# Varying a minibinder against the toxin RelE

The starting design is a 90-residue minibinder that lies across a largely helical face of RelE, an addiction module toxin from Alphaproteobacteria. Its second helix makes most of the contacts, with help from its fourth. All structures and binding changes here come from computation, not experiment.

Target sequence: MRIIWTETARRARQQATAYIAAQNRVAALDVLDEVSRQTILLRDHPEMGRKGRRQGTREFIISRTPFLVVYRYLPKSETIEILHFLHGAQQWPPKR

Starting design: NELEEEEKEQEEIMKKTKKALKKAKKKGKGAHAKFLALLKLQDQINDLVEKGKTLSKKFLRNAMKLARKYEKELPKYVKHFEKHIKRYMR

Here is the predicted structure of the unmutated complex.
């Protein structure tokens, strides 16, 4: 089982940790560790996230952080694809 | 082959990290810009592990050596990074 971050999700993760680092470098390290540790759990529990608002997606809240990931589980390719990395207050899907 | 592609990817990560650190040093931006470059290095290592890639011993040693250059300036990062990297060196 592999975890693949889309470019959109990777960029959001990197922007979030850089923003936190401007305020508290240790917190940025802690968030990065927590994100990786908890997303890796999806390899053993790919359906652990609640069903998402878009068909075929799931949402997994990363505990002890204000973030969640939107992902899909692709069992035939043994892949978890992380589509978005969101702060809990962000709207999803985008307004319009 | 897959192993050569993984090694090239890891070499590119090291190249980009060194370039960002050299740029931060030239601009005199201090510890923060260097921290961001090193934070991105850890972010990219995590990404490789999540993809199921094998981290070469050469890459891990080079990453550790690079991080240790900043121990006086960024001691908490270097301590954290060493702990993190040791998990993959077996």
């Amino acid at each position: 089982m592999r975890i693949i971050w889309t470019e959109t999700a990777r960029r959001a993760r990197q922007q979030a940790t850089a923003y936190i680092a401007a305020q508290n470098r240790v917190a940025a390290l802690d968030v990065l560790d927590e994100v990786s540790r908890q997303t890796i759990l999806l390899r053993d529990h790919p359906e652990m996230g609640r069903k998402g608002r878009r068909q075929g997606t799931r949402e997994f809240i990363i505990s002890r952080t204000p973030f969640l990931v939107v992902y899909r589980y692709l069992p035939k390719s043994e892949t978890i694809e992380i589509l978005h990395f969101l702060h809990g207050a962000q709207q999803w899907p985008p307004k319009r | 082959n897959e192993l050569e592609e993984e090694e090239k990817e890891q070499e590119e990560i090291m190249k980009k990290t060194k370039k960002a650190l050299k740029k931060a040093k030239k601009k005199g931006k201090g510890a923060h810009a260097k921290f961001l470059a090193l934070l991105k290095l850890q972010d990219q290592i995590n990404d490789l592990v999540e993809k199921g890639k094998t981290l070469s011993k050469k890459f891990l040693r080079n990453a550790m050596k690079l991080a240790r250059k900043y121990e006086k300036e960024l001691p908490k990062y270097v301590k954290h990074f060493e702990k993190h990297i040791k998990r993959y060196m077996r």

Binder F35, L36 and L39 cover a nonpolar stretch that includes RelE's A18, A21, L29 and L32. Further along helix 2, D43 and D47 pair with target arginines, and E50 reaches a target strand.

## H32D/E50V

Binder H32 rests on RelE's A21 and hydrogen-bonds to its R25, while the E50 side chain hydrogen-bonds to target W5, S36 and T39. Replacing both is predicted to impair binding. D32 forms a salt bridge with target R25, but V50, though it keeps a backbone bond to target I3, cannot make the side-chain bonds. That loss may outweigh the new charge pair.

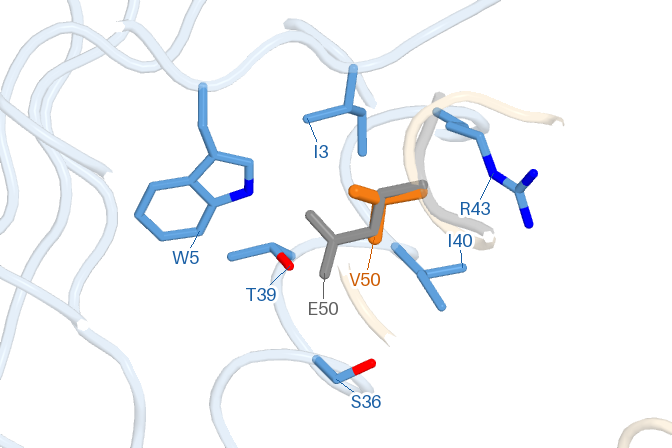
E50V near RelE's I3, W5, S36 and T39, with the old side chain gray, the new one orange and target residues blue. In every panel, a dashed line is a polar contact in that particular model; some don't hold up in repeat predictions, and the text doesn't count them.

## D43K/V49Q

In the starting design, D43 pairs with target R13, hydrogen-bonds to Q14 and touches L32, while binder V49 only grazes target R43. Predicted affinity decreases sharply. The mutant cannot be placed reliably on RelE, so repulsion between the lysine and target R13 is only a guess.

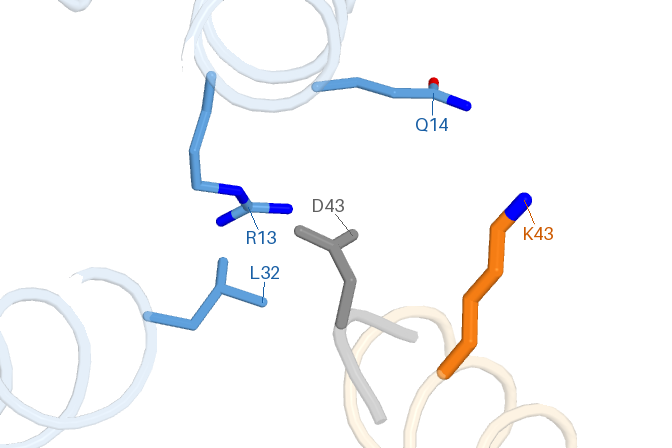
D43K beside target R13, Q14 and L32.

## D47L/K51E

Binder D47 forms salt bridges with target R10 and R13, and binder K51 touches target I4 close to the positive R10. This mutant is predicted to improve binding and becomes the running best. L47 lies against RelE's W5, R10 and R13, while E51 pairs with that R10 and bonds to the W5 backbone. Turning repulsion into attraction plausibly helps, though neither substitution is tested alone.

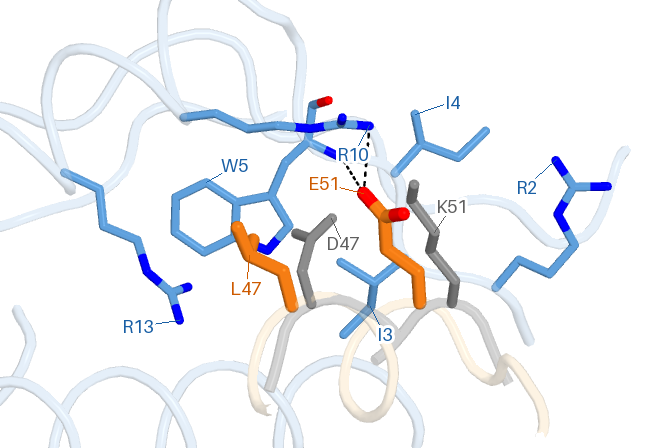
D47L/K51E with target I4, W5, R10 and R13.

## L47K/K76R

Binder L47 leans on target W5, R10 and R13, and binder K76 brushes target V26. The pair of substitutions is strongly disfavored by the calculation. K47 finds target E7 and R76 settles against V26, but the binder shifts and its H32 loses the hydrogen bond to target R25. A positive charge beside RelE's arginines may drive the shift.

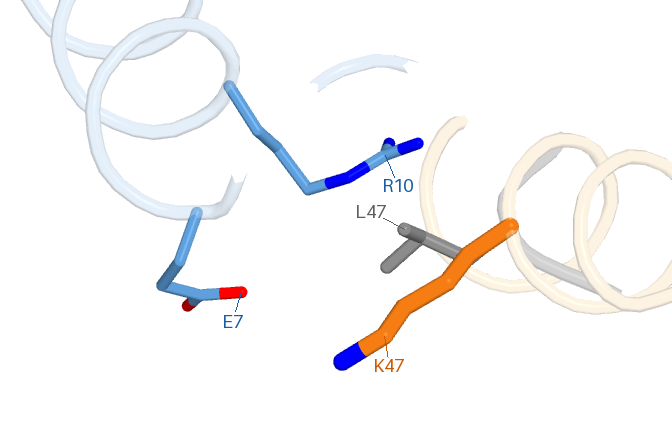
L47K near target E7 and R10, with the old binder laid onto the new pose.

## L47T/E51R

Here binder L47 changes along with E51, which contacts RelE's strand and pairs with its R10. The mutant is expected to reduce affinity. T47 hydrogen-bonds to target R13, and R51 keeps only the contact with target I4. Losing both the R10 salt bridge and these residues' contacts with W5 is a likely cause.

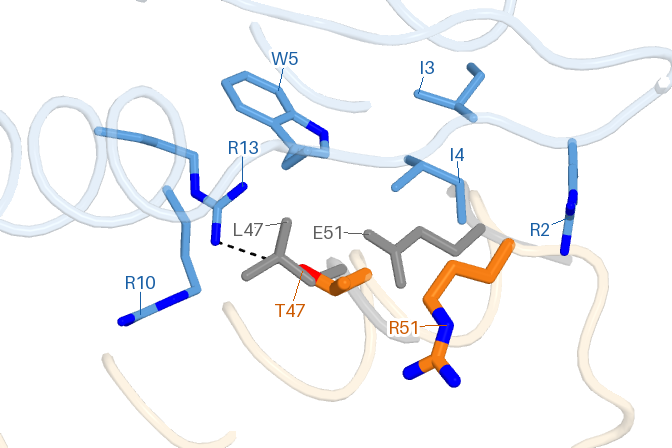
L47T/E51R with target I4, W5, R10 and R13.

## F35R/Q42R

Binder F35 sits among target A21, R25 and L29, and binder Q42 touches target L32. The arginines are predicted to be deleterious. R42 gains a salt bridge with target D33, but R35 gives up nonpolar contacts and brings its charge next to target R25, which probably costs more.

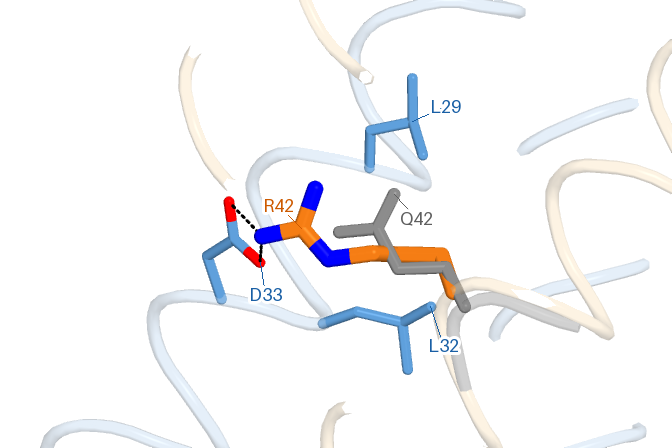
Q42R beside target L29, L32 and D33.

## Y77E

On binder helix 4, Y77 rests against target L29. With glutamate there, predicted affinity increases, and Y77E joins D47L/K51E in the running best. E77 lies along target R25 and forms a salt bridge with it, apparently a better use of this position than the ring's nonpolar contact.

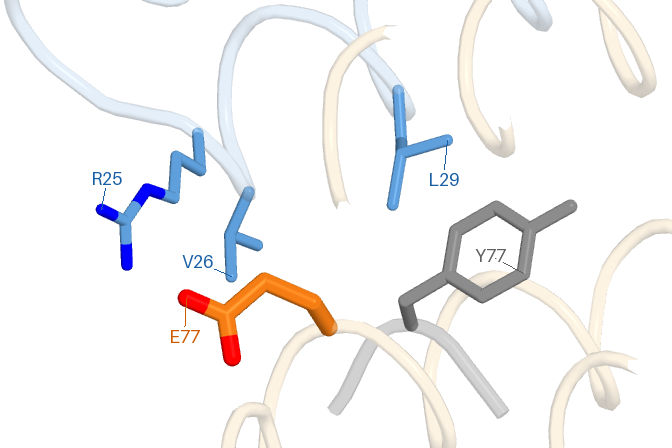
Y77E with target R25, V26 and L29.

## H32A

Binder H32 now touches target A21 and R25 and hydrogen-bonds to the latter. Trimming it to alanine is predicted to impair binding. A32 scarcely reaches that arginine, and binder L74 loses contact with it too, suggesting that the histidine helps hold this end of the interface together.

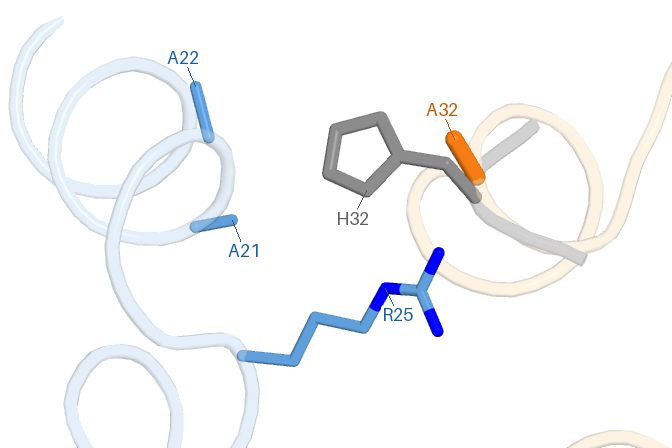
H32A near target A21, A22 and R25.

## E77H

Binder E77 holds a salt bridge with target R25. Histidine in its place is disfavored by the calculation. H77 touches target R25 and L29 without forming a charge pair, which points to charge as the useful property here.

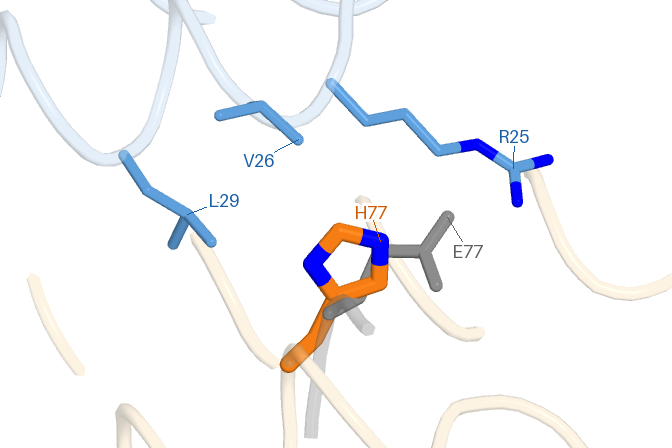
E77H with target R25, V26 and L29.

## H32S/H84Y

Binder H32 engages target A21 and R25, while H84 on helix 4 contacts target L29 and D33 and hydrogen-bonds to D30. Replacing both histidines is expected to reduce affinity greatly. S32 retains only the hydrogen bond to R25, and Y84 just skims D33. Both helices seem to lose grip, and their shares of the damage cannot be separated.

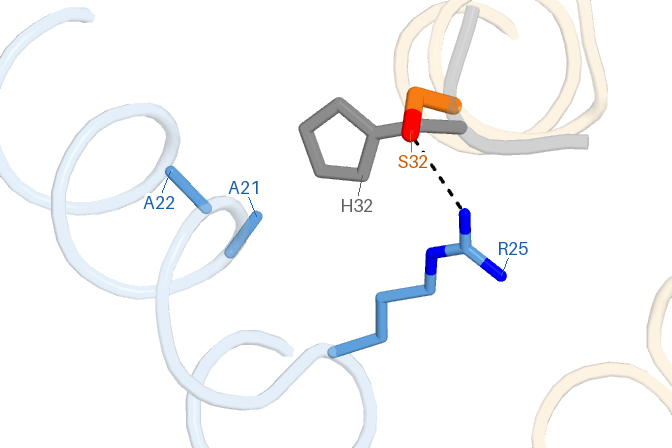
H32S near target A21, A22 and R25.

## Q42M/M89I

Binder Q42 touches target L29 and L32, whereas binder M89 has no lasting contact with RelE. The mutant is predicted to be neutral and is not kept. M42 meets the same leucines and I89 stays out of the interface, which likely explains the lack of effect.

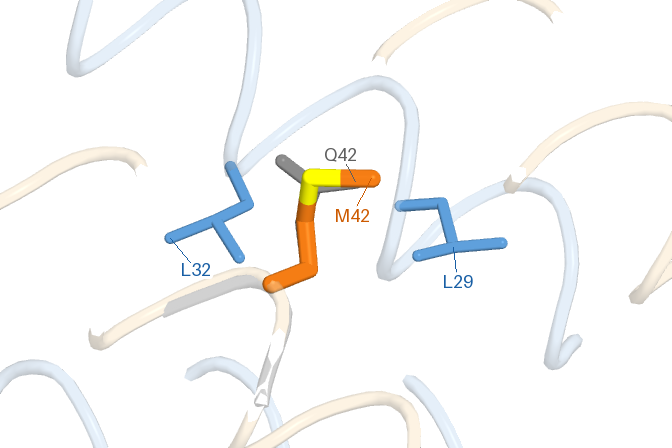
Q42M beside target L29 and L32.

## L47D/H80V

Binder L47 lies against target W5, R10 and R13, and binder H80 touches target V26 and hydrogen-bonds to D30. These substitutions are expected to enhance affinity, and both enter the running best. D47, the starting residue, regains its salt bridges with R10 and R13, while V80 nestles against target V26 and L29. Each seems suited to its neighbors, but either could account for the gain.

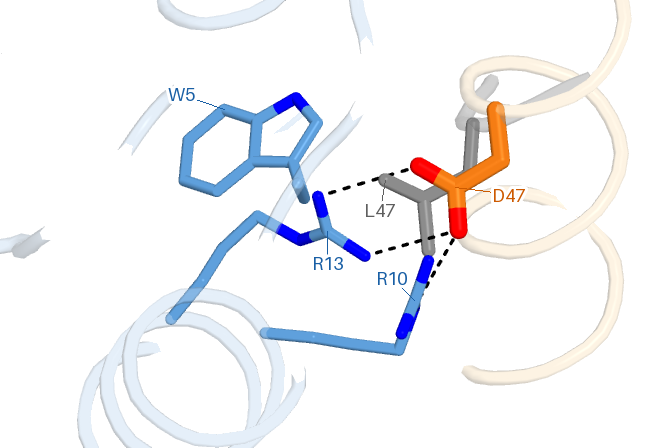
L47D with target W5, R10 and R13.

## E77Y

In the new running best, E77 still pairs with target R25. When it reverts to tyrosine, predicted affinity decreases steeply. Y77 returns to target L29 and the salt bridge disappears, as do the contacts of binder V80 with target V26 and binder F81 with target L29. This supports a need for negative charge and hints that the ring disturbs its neighbors.

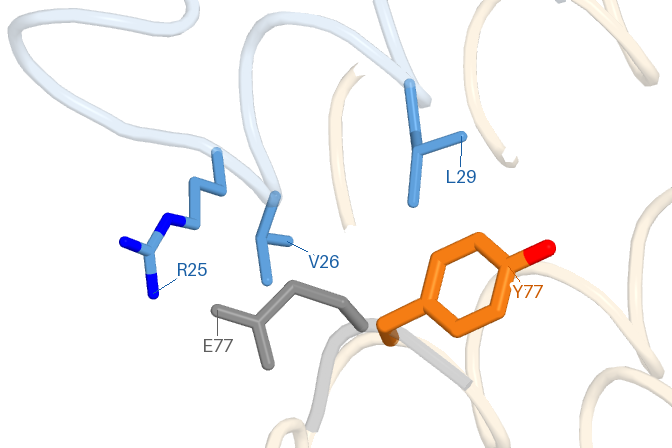
E77Y with target R25, V26 and L29.

## R87K

Binder R87 pairs with target D33 while lying against the like-charged target R37. Lysine leaves predicted affinity about the same, so R87 stays. K87 keeps the salt bridge and no longer meets R37, perhaps shedding a contact and a repulsion that roughly cancel.

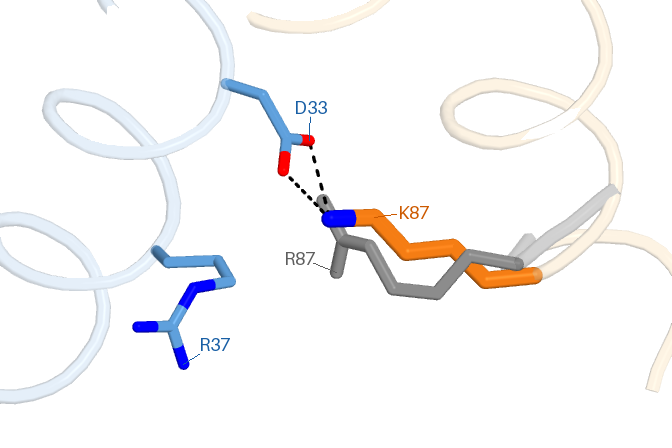
R87K near target D33 and R37.

## Q42Y

Binder Q42 now hydrogen-bonds to the backbone of target L29 and touches L32. Tyrosine is predicted to be neutral and is not carried forward. Y42 spreads over target L29, L32 and D33 and hydrogen-bonds to D33, but binder N46 loses its bond to the L32 backbone, possibly offsetting the gain.

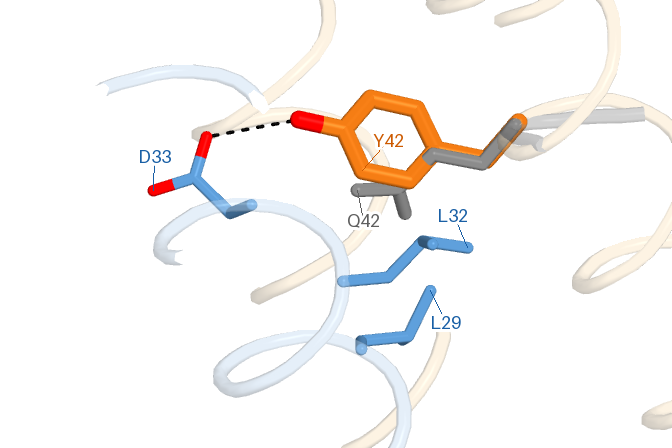
Q42Y beside target L29, L32 and D33.

## Q42M/D43G

Binder Q42 contacts target L29 and L32, and its neighbor D43 engages target R13, Q14 and L32. The mutant is neither favored nor disfavored by the calculation, and the running best stands. G43 gives up the polar bonds, while M42 covers target L29, L32 and D33, and binder L36 and K40 reach target A18 and Q14, respectively. These contacts may compensate, or D43 may contribute less than its bonds suggest.

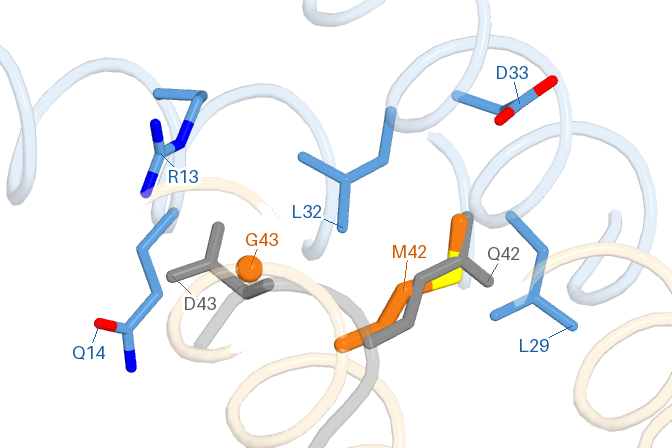
Q42M/D43G with target R13, Q14, L29, L32 and D33.

## The resulting design

The best design overall carries K51E/Y77E/H80V, with position 47 back at aspartate, and is predicted to bind far better than the start.

Final design: NELEEEEKEQEEIMKKTKKALKKAKKKGKGAHAKFLALLKLQDQINDLVEEGKTLSKKFLRNAMKLARKYEKELPKEVKVFEKHIKRYMR

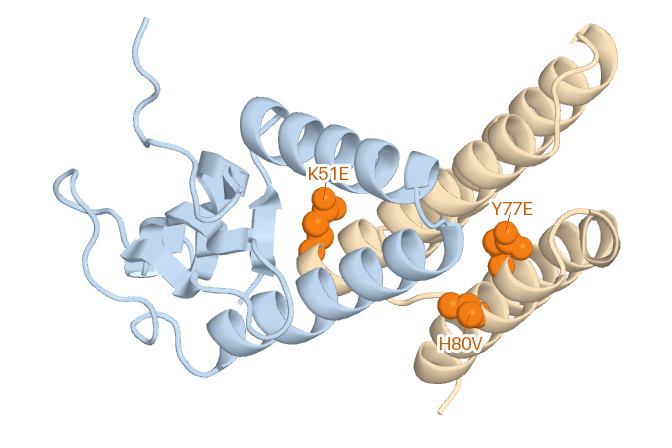
The final complex, with RelE pale blue, the binder pale orange and side chains that differ from the start as orange spheres.

## What RelE wants from a binder

The predictions favor a nonpolar center flanked by acidic side chains that face RelE's arginines. Binder F35, L39, V80 and F81 surround target L29. The clearest preference is for glutamate at binder position 77, opposite target R25, where it outperforms both tyrosine and histidine. Binder H32 engages the same arginine and is favored over alanine.

Evidence elsewhere comes largely from paired substitutions. It favors keeping binder E50 for its hydrogen bonds to target W5, S36 and T39, and binder H84 beside target D30 and D33. Near target R10 and R13, the favored designs have glutamate at 51 and aspartate or leucine at 47. Binder position 42 accepts glutamine, methionine or tyrosine, and 87 accepts arginine or lysine.

The calculations argue against shortening H32 or E50, and against positive charge at binder positions 35, 43, 47 and 51, all of which lie near arginines of RelE.